# Fitting a minibinder to a polyketide cyclase

A phenylalanine sits in a loop between two strands of our target, a polyketide cyclase from Pseudomonadota. Its large, nonpolar ring lies next to a glycine, which has no side chain at all. What does a surface like this ask of a 66-residue minibinder?

The target sequence: MKHTTVIAAAPDVVFAYVADLRNERRWQPDIKALIPVTEGTFSRGSRFIEVRHSFGIRFRWEFEITNLNPGKGIHVISHGGRCPYHGSRIFSAVPGGTCVIEQGELQLPGVPQCSSPLITWLSQRSIRNAYARLKTLLEGGSRLT

The starting binder: MKKKEIEKLVEYLYKYLKKYGFDEPEFPKKKDENGDYIYENISEEDLEDLAEFFKEKMGIDFSKLN

Modelled complex:
């Protein structure tokens, strides 16, 4: 899946907010727990457990940050679990602010292909709603005028 | 959407997810003053969007079920 959002805020501001995974639950309300496994700040090699409830489905992943390139991108993979995931968030400067591109692949073993569009739609809706919330949060902080 | 249509949509989704090995839905439900279910972890907008997806992409129209 792929989702693109333009946020009217400086790239350093957008990246810093998103890269601090303590903020993740503020813009992704489906996430019910995000628990660090490794010590320290979020960086390459950090691992964390994510529990998400979406449309009555409980998902649990252990994620690893495989790359964190300041101002540019964040890459993750999952370890174990029923639904392997890998993905990236890429940040770039554009007129009017920051373009954030999320790309990811969620594998759903044992789900028939005729049912795959429903699961894909549910995932894409969750991502769309999350980034709409992120945009509101980051742009709302600058609406002093 | 009518409450009857919402209940059938959620029932279909639940049966589908359970059939393919997903956990039971964890969104709480409770009855209102009239005995109808209210789903606390899924908005009415989400339900309407899901119903439109079923209609447009899968040919299932819960408004036409009795």
């Amino acid at each position: 899946m792929k989702h693109t959002t333009v946020i009217a805020a400086a790239p350093d501001v957008v990246f810093a907010y998103v890269a601090d995974l303590r903020n993740e639950r503020r813009w992704q309300p489906d996430i019910k727990a995000l628990i660090p496994v490794t010590e320290g700040t979020f960086s390459r090699g950090s691992r964390f457990i994510e529990v998400r409830h979406s449309f009555g489905i409980r998902f649990r992943w252990e994620f690893e940050i495989t790359n964190l390139n300041p101002g540019k991108g964040i890459h993750v993979i999952s370890h174990g679990g029923r639904c392997p995931y890998h993905g990236s968030r890429i940040f770039s400067a554009v007129p009017g602010g920051t373009c954030v591109i999320e790309q990811g692949e969620l594998q759903l073993p044992g789900v028939p292909q005729c049912s795959s569009p429903l699961i894909t739609w549910l995932s894409q809706r969750s991502i769309r709603n999350a980034y709409a919330r992120l945009k509101t949060l980051l742009e709302g902080g600058s609406r002093l005028t | 959407m009518k409450k009857k249509e919402i209940e059938k949509l959620v029932e279909y989704l639940y049966k589908y997810l359970k059939k393919y090995g997903f956990d039971e839905p964890e969104f709480p439900k409770k009855k209102d003053e009239n005995g109808d279910y209210i789903y606390e972890n899924i908005s009415e907008e989400d339900l309407e969007d899901l119903a439109e997806f079923f209609k447009e992409k899968m040919g299932i129209d819960f408004s036409k079920l009795n």

Every structure and binding effect here comes from computation rather than measurement. All mutations are in the binder. The starting design is our first running best, though it has no reliably modelled position on the target.

## Trial 1: Asparagine in place of Tyr16, phenylalanine in place of Leu50

Do Asn16 and Phe50 weaken or strengthen predicted binding? They weaken it. The first helix loses an aromatic ring and the second gains one. Neither design settles into a dependable pose, so contacts cannot tell us why.

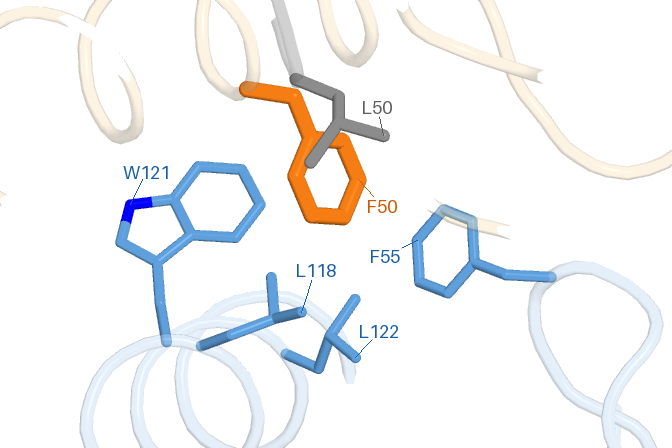
Phenylalanine in place of Leu50, with the old side chain gray, the new one orange, and target Phe55, Leu118, Trp121 and Leu122 blue. In every panel, a dashed line is a polar contact in that particular model; some don't hold up in repeat predictions, and the text doesn't count them.

## Trial 2: Leucine in place of Glu26, serine in place of Ile42

Can the variant with Leu26 and Ser42 out-bind the running best? No, it is predicted to fall short. One loop position trades its charge for hydrocarbon, while another becomes small and polar. The binder's placement remains uncertain.

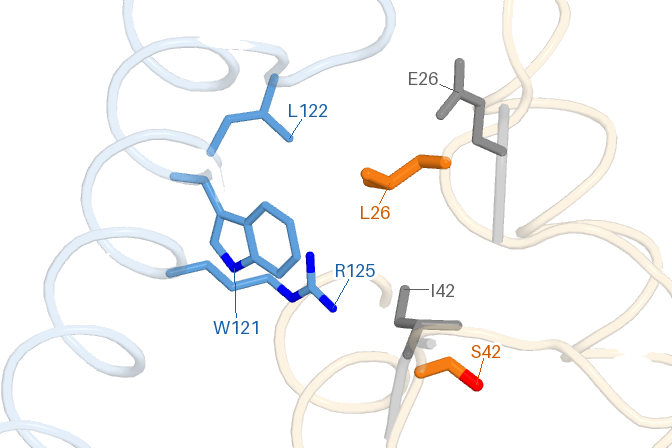
Leu26 and Ser42 with target Trp121, Leu122 and Arg125, the old binder laid onto the new pose.

## Trial 3: Proline in place of Glu26, leucine in place of Phe27

Should we prioritize Pro26 and Leu27 when choosing which binders to make? No, predicted binding falls. Proline restricts the loop's backbone and leucine removes the neighbouring ring, but without a trustworthy pose we cannot trace either effect.

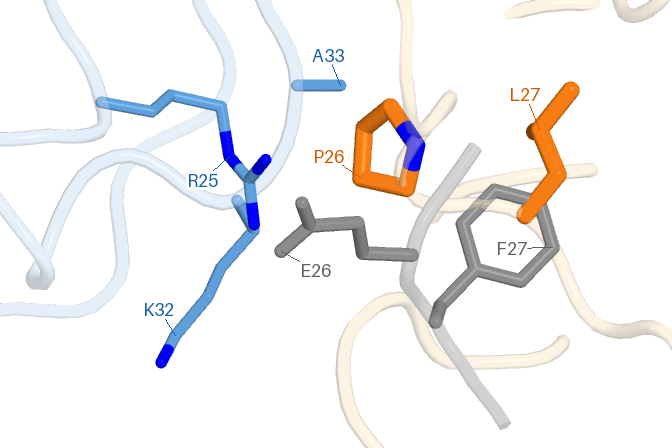
Pro26 and Leu27 with target Arg25, Lys32 and Ala33, the old binder overlaid.

## Trial 4: Leucine in place of Tyr20, isoleucine in place of Glu26

Do Leu20 and Ile26 loosen or tighten modelled binding? They loosen it. The first helix and the following loop both become greasier, which here is not enough to define an interface.

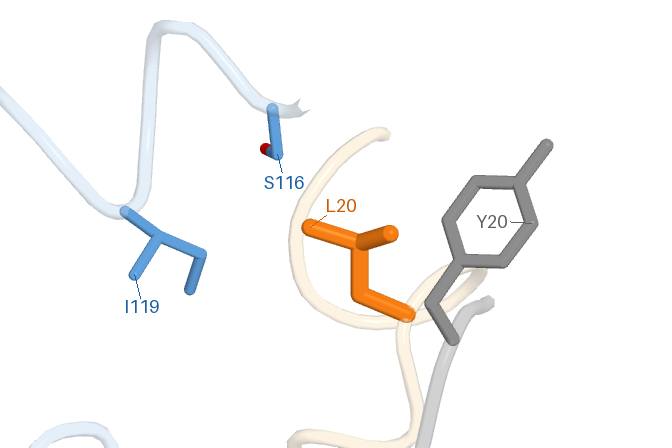
Leu20 with target Ser116 and Ile119, the old binder overlaid.

## Trial 5: Arginine in place of Glu24, leucine in place of Phe53

Can Arg24 with Leu53 beat the running best? No, it falls short in the prediction. A loop charge reverses and the second helix gives up a ring, with no reliable contacts to explain the loss.

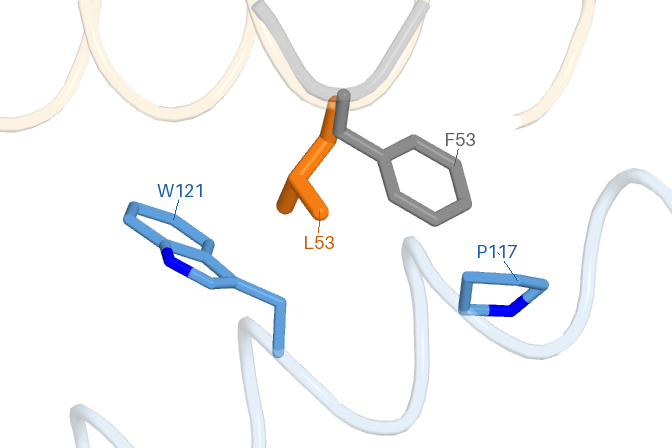
Leu53 with target Pro117 and Trp121, the old binder overlaid.

## Trial 6: Phenylalanine in place of Pro25, tyrosine in place of Phe53

Do Phe25 and Tyr53 deserve priority? No, expected binding drops. The loop exchanges a rigid proline for a bulky aromatic, and the helical ring at 53 gains a hydroxyl. How either meets the target is unresolved.

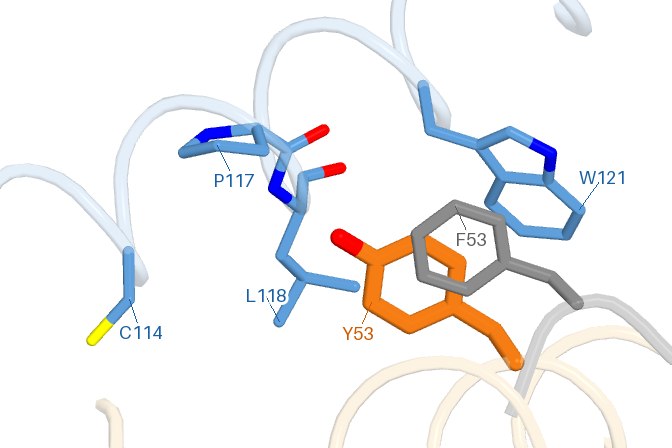
Tyr53 with target Cys114, Pro117, Leu118 and Trp121.

## Trial 7: Leucine in place of Glu45, asparagine in place of Asp49

Do Leu45 and Asn49 weaken or strengthen predicted binding? Neither; it holds about steady. Removing two negative charges from the second helix leaves the pose undefined, and the mutations are not kept.

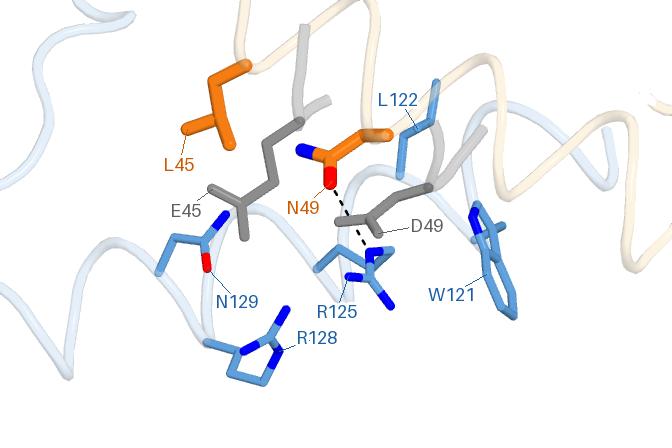
Leu45 and Asn49 with target Trp121, Leu122, Arg125, Arg128 and Asn129.

## Trial 8: Isoleucine in place of Tyr16, methionine in place of Tyr20

Can the variant with Ile16 and Met20 out-bind the running best? No, the prediction is roughly a tie. Nonpolar side chains replace two tyrosines of the first helix, but a tie between uncertain complexes reveals little. The starting design stays.

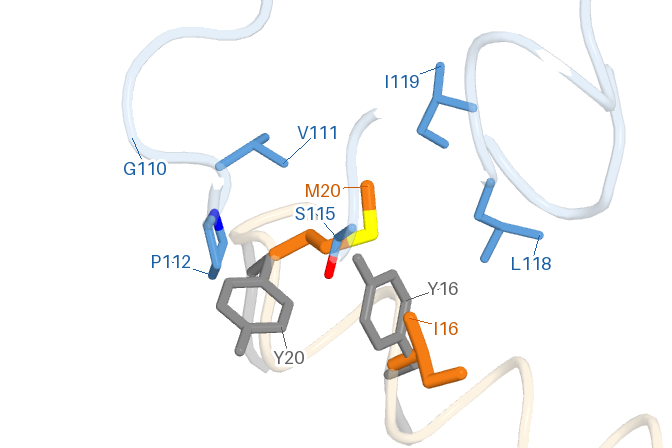
Ile16 and Met20 with target Val111, Pro112, Ser115, Leu118 and Ile119.

## Trial 9: Glutamate in place of Leu17, leucine in place of Ile42

Should Glu17 with Leu42 move up our list? No, computed binding falls. Leucine merely shifts a branch in the loop side chain, whereas glutamate puts charge at a nonpolar helix position. That could disturb packing, though no firm pose confirms it.

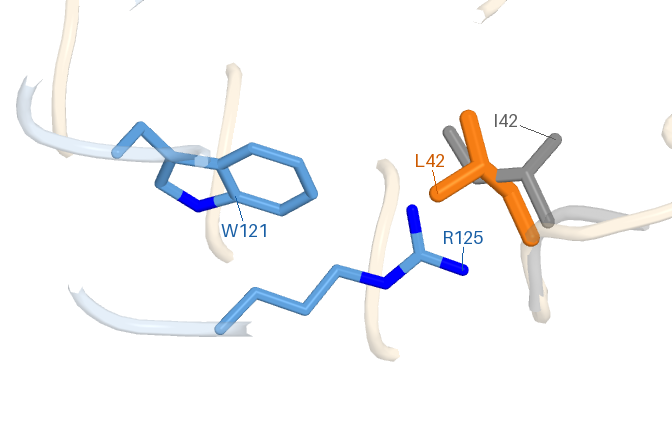
Leu42 with target Trp121 and Arg125, the old binder overlaid.

## Trial 10: Arginine in place of Phe22, threonine in place of Asp46

Do Arg22 and Thr46 lower or raise predicted affinity? They lower it. A loop ring becomes a flexible, positive side chain, and the second helix loses an acid. The contacts are too uncertain to supply a cause.

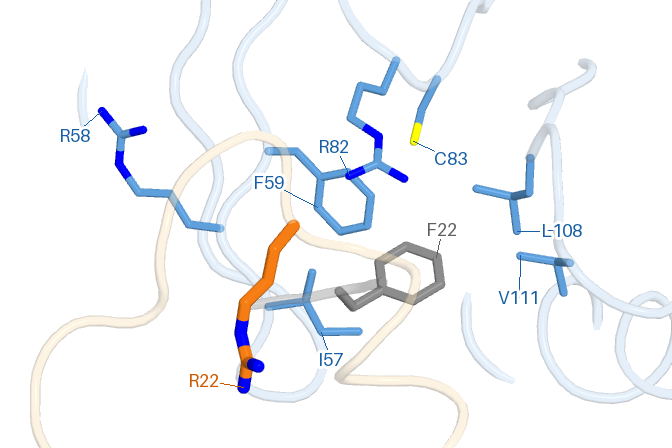
Arg22 with target Ile57, Arg58, Phe59, Arg82 and Cys83.

## Trial 11: Lysine in place of Leu17, alanine in place of Leu50

Can Lys17 with Ala50 outdo the running best? No, its modelled binding is weaker. Each helix loses a leucine, one to charge and one to a methyl group. Poorer hydrophobic packing is plausible, but the pose remains unsettled.

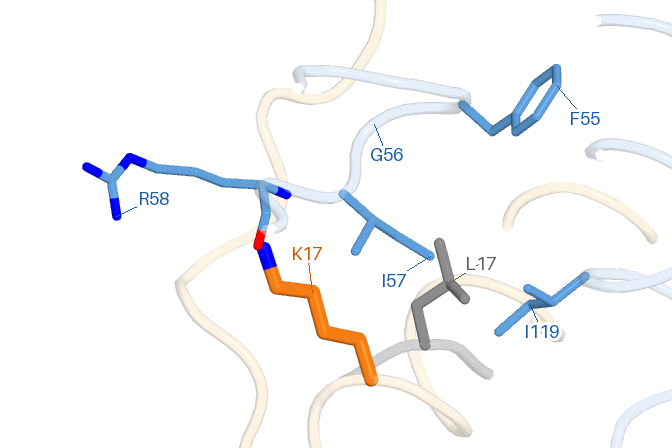
Lys17 with target Phe55, Gly56, Ile57, Arg58 and Ile119.

## Trial 12: Histidine in place of Tyr20, tyrosine in place of Phe54

Should we favor making the binder with His20 and Tyr54? No, predicted binding declines. Both helix positions stay aromatic, with a smaller ring at 20 and an added hydroxyl at 54. No dependable interface emerges to explain the result.

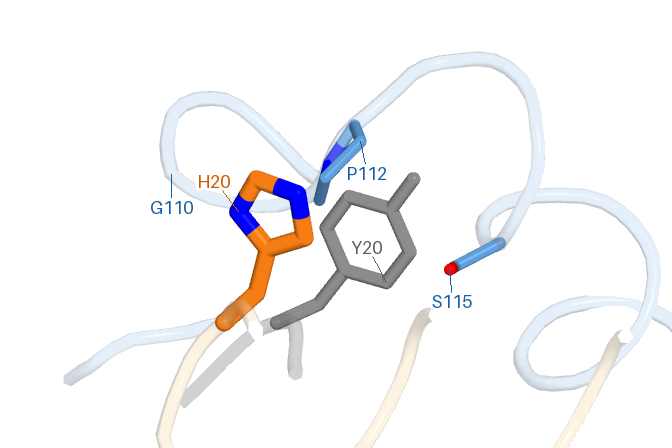
His20 with target Gly110, Pro112 and Ser115.

## Trial 13: Lysine in place of Phe53, isoleucine in place of Phe54

Do Lys53 and Ile54 weaken or strengthen computed binding? They weaken it. The second helix loses adjacent rings and gains a charge, perhaps eroding a hydrophobic face, although the binder still cannot be placed with confidence.

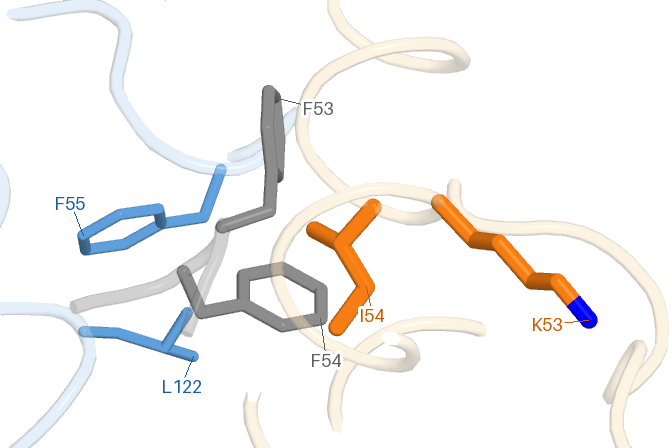
Lys53 and Ile54 with target Phe55 and Leu122, the old binder overlaid.

## Trial 14: Glutamine in place of Tyr14, alanine in place of Ile42

Can the variant with Gln14 and Ala42 out-bind the running best? Yes, it is predicted to, and both mutations are carried forward.

We now have a credible pose. Ala42, in a binder loop, rests against target Phe55, while Gln14 in the first helix makes no consistent target contact. Perhaps alanine leaves room for the ring while still offering it a nonpolar surface. That would fit the losses with polar serine and larger leucine, but each came with a second mutation, and removing Tyr14 may matter too.

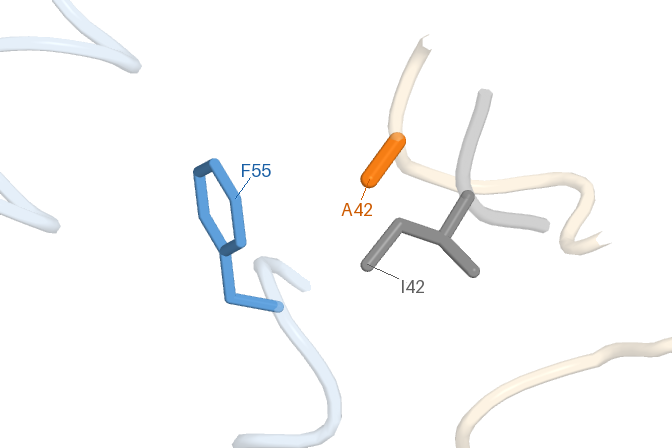
Ala42 with target Phe55.

## Trial 15: Isoleucine in place of Phe22, isoleucine in place of Pro28

Should we prioritize Ile22 and Ile28? Yes, predicted binding rises sharply, and this becomes the running best.

Both sit in the loop after the first helix. Beforehand, Phe22 lies against target Ile57, Arg82, Cys83 and Val111, and Pro28 has no steady partner. Afterwards the binder shifts, and Ile22 meets target Trp61. Ile28 nestles against target His53, Gly56, Ile57 and Arg58, forming a backbone hydrogen bond with Gly56. Unlike proline, isoleucine has a backbone NH and favors extended shapes, which may suit this stretch of loop and strand.

Elsewhere, binder Val10 and Leu13 reach target Ile57, and Leu13 also meets target Phe55. Binder Tyr16 loses its hydrogen bond and packing with target Ser115, and binder Tyr20 leaves target Pro112. Neither isoleucine can take sole credit for this rearrangement.

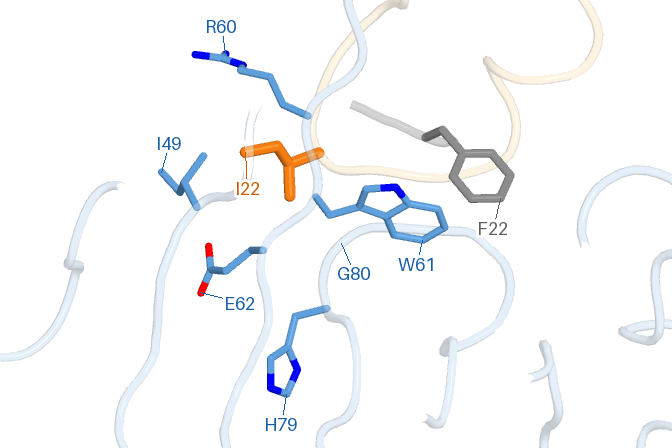
Ile22 with target Ile49, Arg60, Trp61, Glu62, His79 and Gly80, the old binder overlaid.

## Trial 16: Histidine in place of Phe27, tyrosine in place of Ile28

Do His27 and Tyr28 weaken or strengthen predicted binding? They weaken it greatly, and neither is kept.

Phe27 only grazes target Gly56 and Ile57, and histidine grazes just Gly56. Tyr28 keeps the backbone bond to target Gly56 and the contact with His53, but loses isoleucine's packing against Gly56, Ile57 and Arg58. Binder Leu17 and Asp23 part from target Ile57 and Arg60, respectively, and binder Glu40 loses its salt bridge to target Lys32, although binder Tyr20 gains target Ser115. The broad tyrosine ring may fit poorly at 28, but histidine could share the blame.

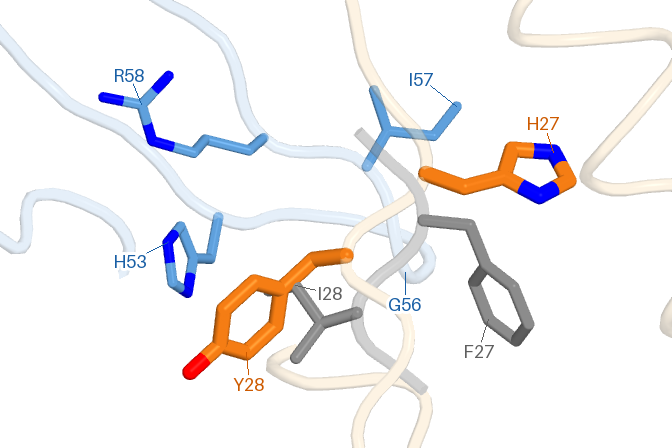
Tyr28 and His27 with target His53, Gly56, Ile57 and Arg58.

## Trial 17: Phenylalanine in place of Tyr20, glycine in place of Asn41

Can Phe20 with Gly41 beat the running best? Yes, modelled binding improves, and both are carried forward.

In the first helix, Tyr20 touches target Ile119; phenylalanine keeps that contact and adds Leu106, Cys114, Ser115 and Ser116. Shedding the hydroxyl may make the ring easier to bury. In the loop, Asn41 touches target Asp30 and hydrogen-bonds to the His53 backbone. Glycine instead bonds backbone to backbone with target Phe55, possibly helped by its flexibility.

Binder Leu13 gains target Leu118, binder Leu17 moves from target Ile57 to Ile119, and binder Gly21 forms a backbone bond with target Arg82. The links from binder Asp23 to target Arg60 and binder Glu40 to target Lys32 disappear here too, so they seem dispensable. Either mutation, or both, could drive the gain.

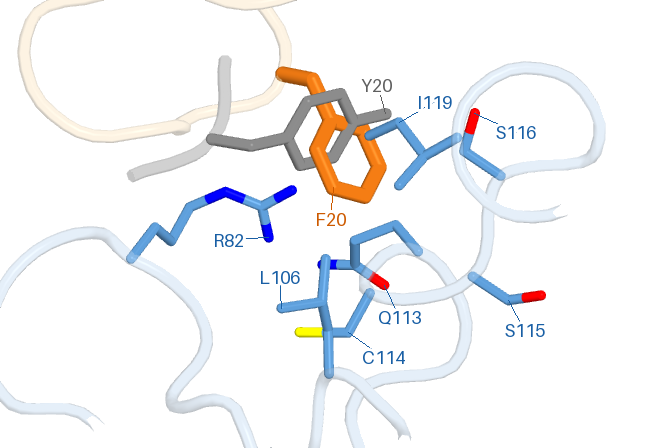
Phe20 with target Leu106, Cys114, Ser115, Ser116 and Ile119, the old binder overlaid.

## Trial 18: Alanine in place of Gly21, valine in place of Leu50

Do Ala21 and Val50 merit priority? No, predicted binding falls steeply, and the running best stands.

In that design, Gly21 makes the loop's backbone bond to target Arg82, and Leu50 presses against target Phe55 and Trp121. The variant no longer has a reliable pose. Alanine may resist a turn that glycine allows, while valine is shorter than leucine and less suited to a helix. We cannot separate these possibilities.

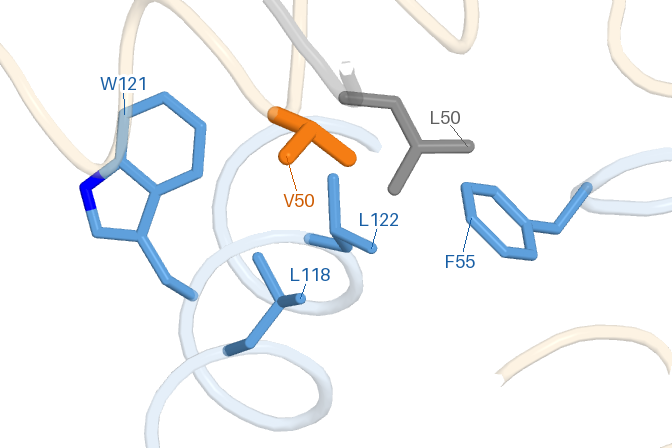
Val50 with target Phe55, Leu118, Trp121 and Leu122.

## What does this target want from a binder?

The best design overall comes from trial 17. It carries Gln14, Phe20, Ile22, Ile28, Gly41 and Ala42, has a confidently modelled interface, and is predicted to bind far better than the start.

Its sequence: MKKKEIEKLVEYLQKYLKKFGIDEPEFIKKKDENGDYIYEGASEEDLEDLAEFFKEKMGIDFSKLN

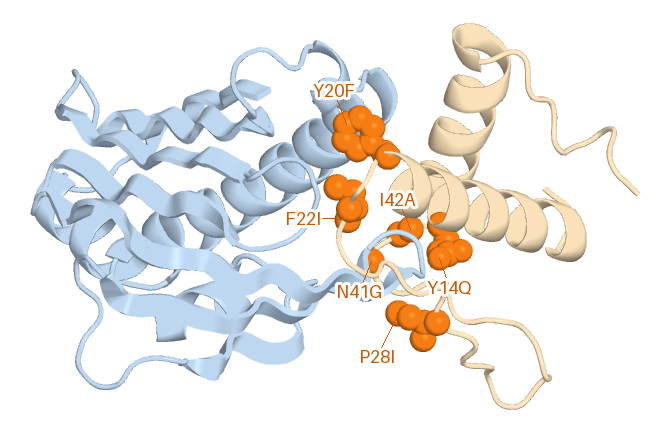
The final complex, with the target pale blue, the binder pale orange and side chains that differ from the start as orange spheres.

Because the mutations come in pairs, preferences at single positions remain inferences. Around target Phe55 and Gly56, the predictions favor a close backbone approach, with hydrogen bonds from binder positions 28, 40 and 41, small residues at 41 and 42, and a branched aliphatic side chain at 28.

They also favor broad nonpolar coverage. Binder Val10, Leu13 and Gln14 cover target Ile57, while binder Leu17, Phe20 and Ile22 gather around target Ile119. From the second helix, Leu50, Phe53, Phe54 and Met58 collectively cover target Phe55, Pro117, Leu118 and Trp121. Polar contacts complete the modelled fit: binder Tyr16 hydrogen-bonds to target Ser116, binder Glu26 pairs with target Arg58, and binder Asp46 and Asp49 form salt bridges with target Arg125.

Finally, the predictions favor keeping Gly21 and Leu50, and avoiding charge at 17, 22 and 53, as well as tyrosine at 28 alongside histidine at 27.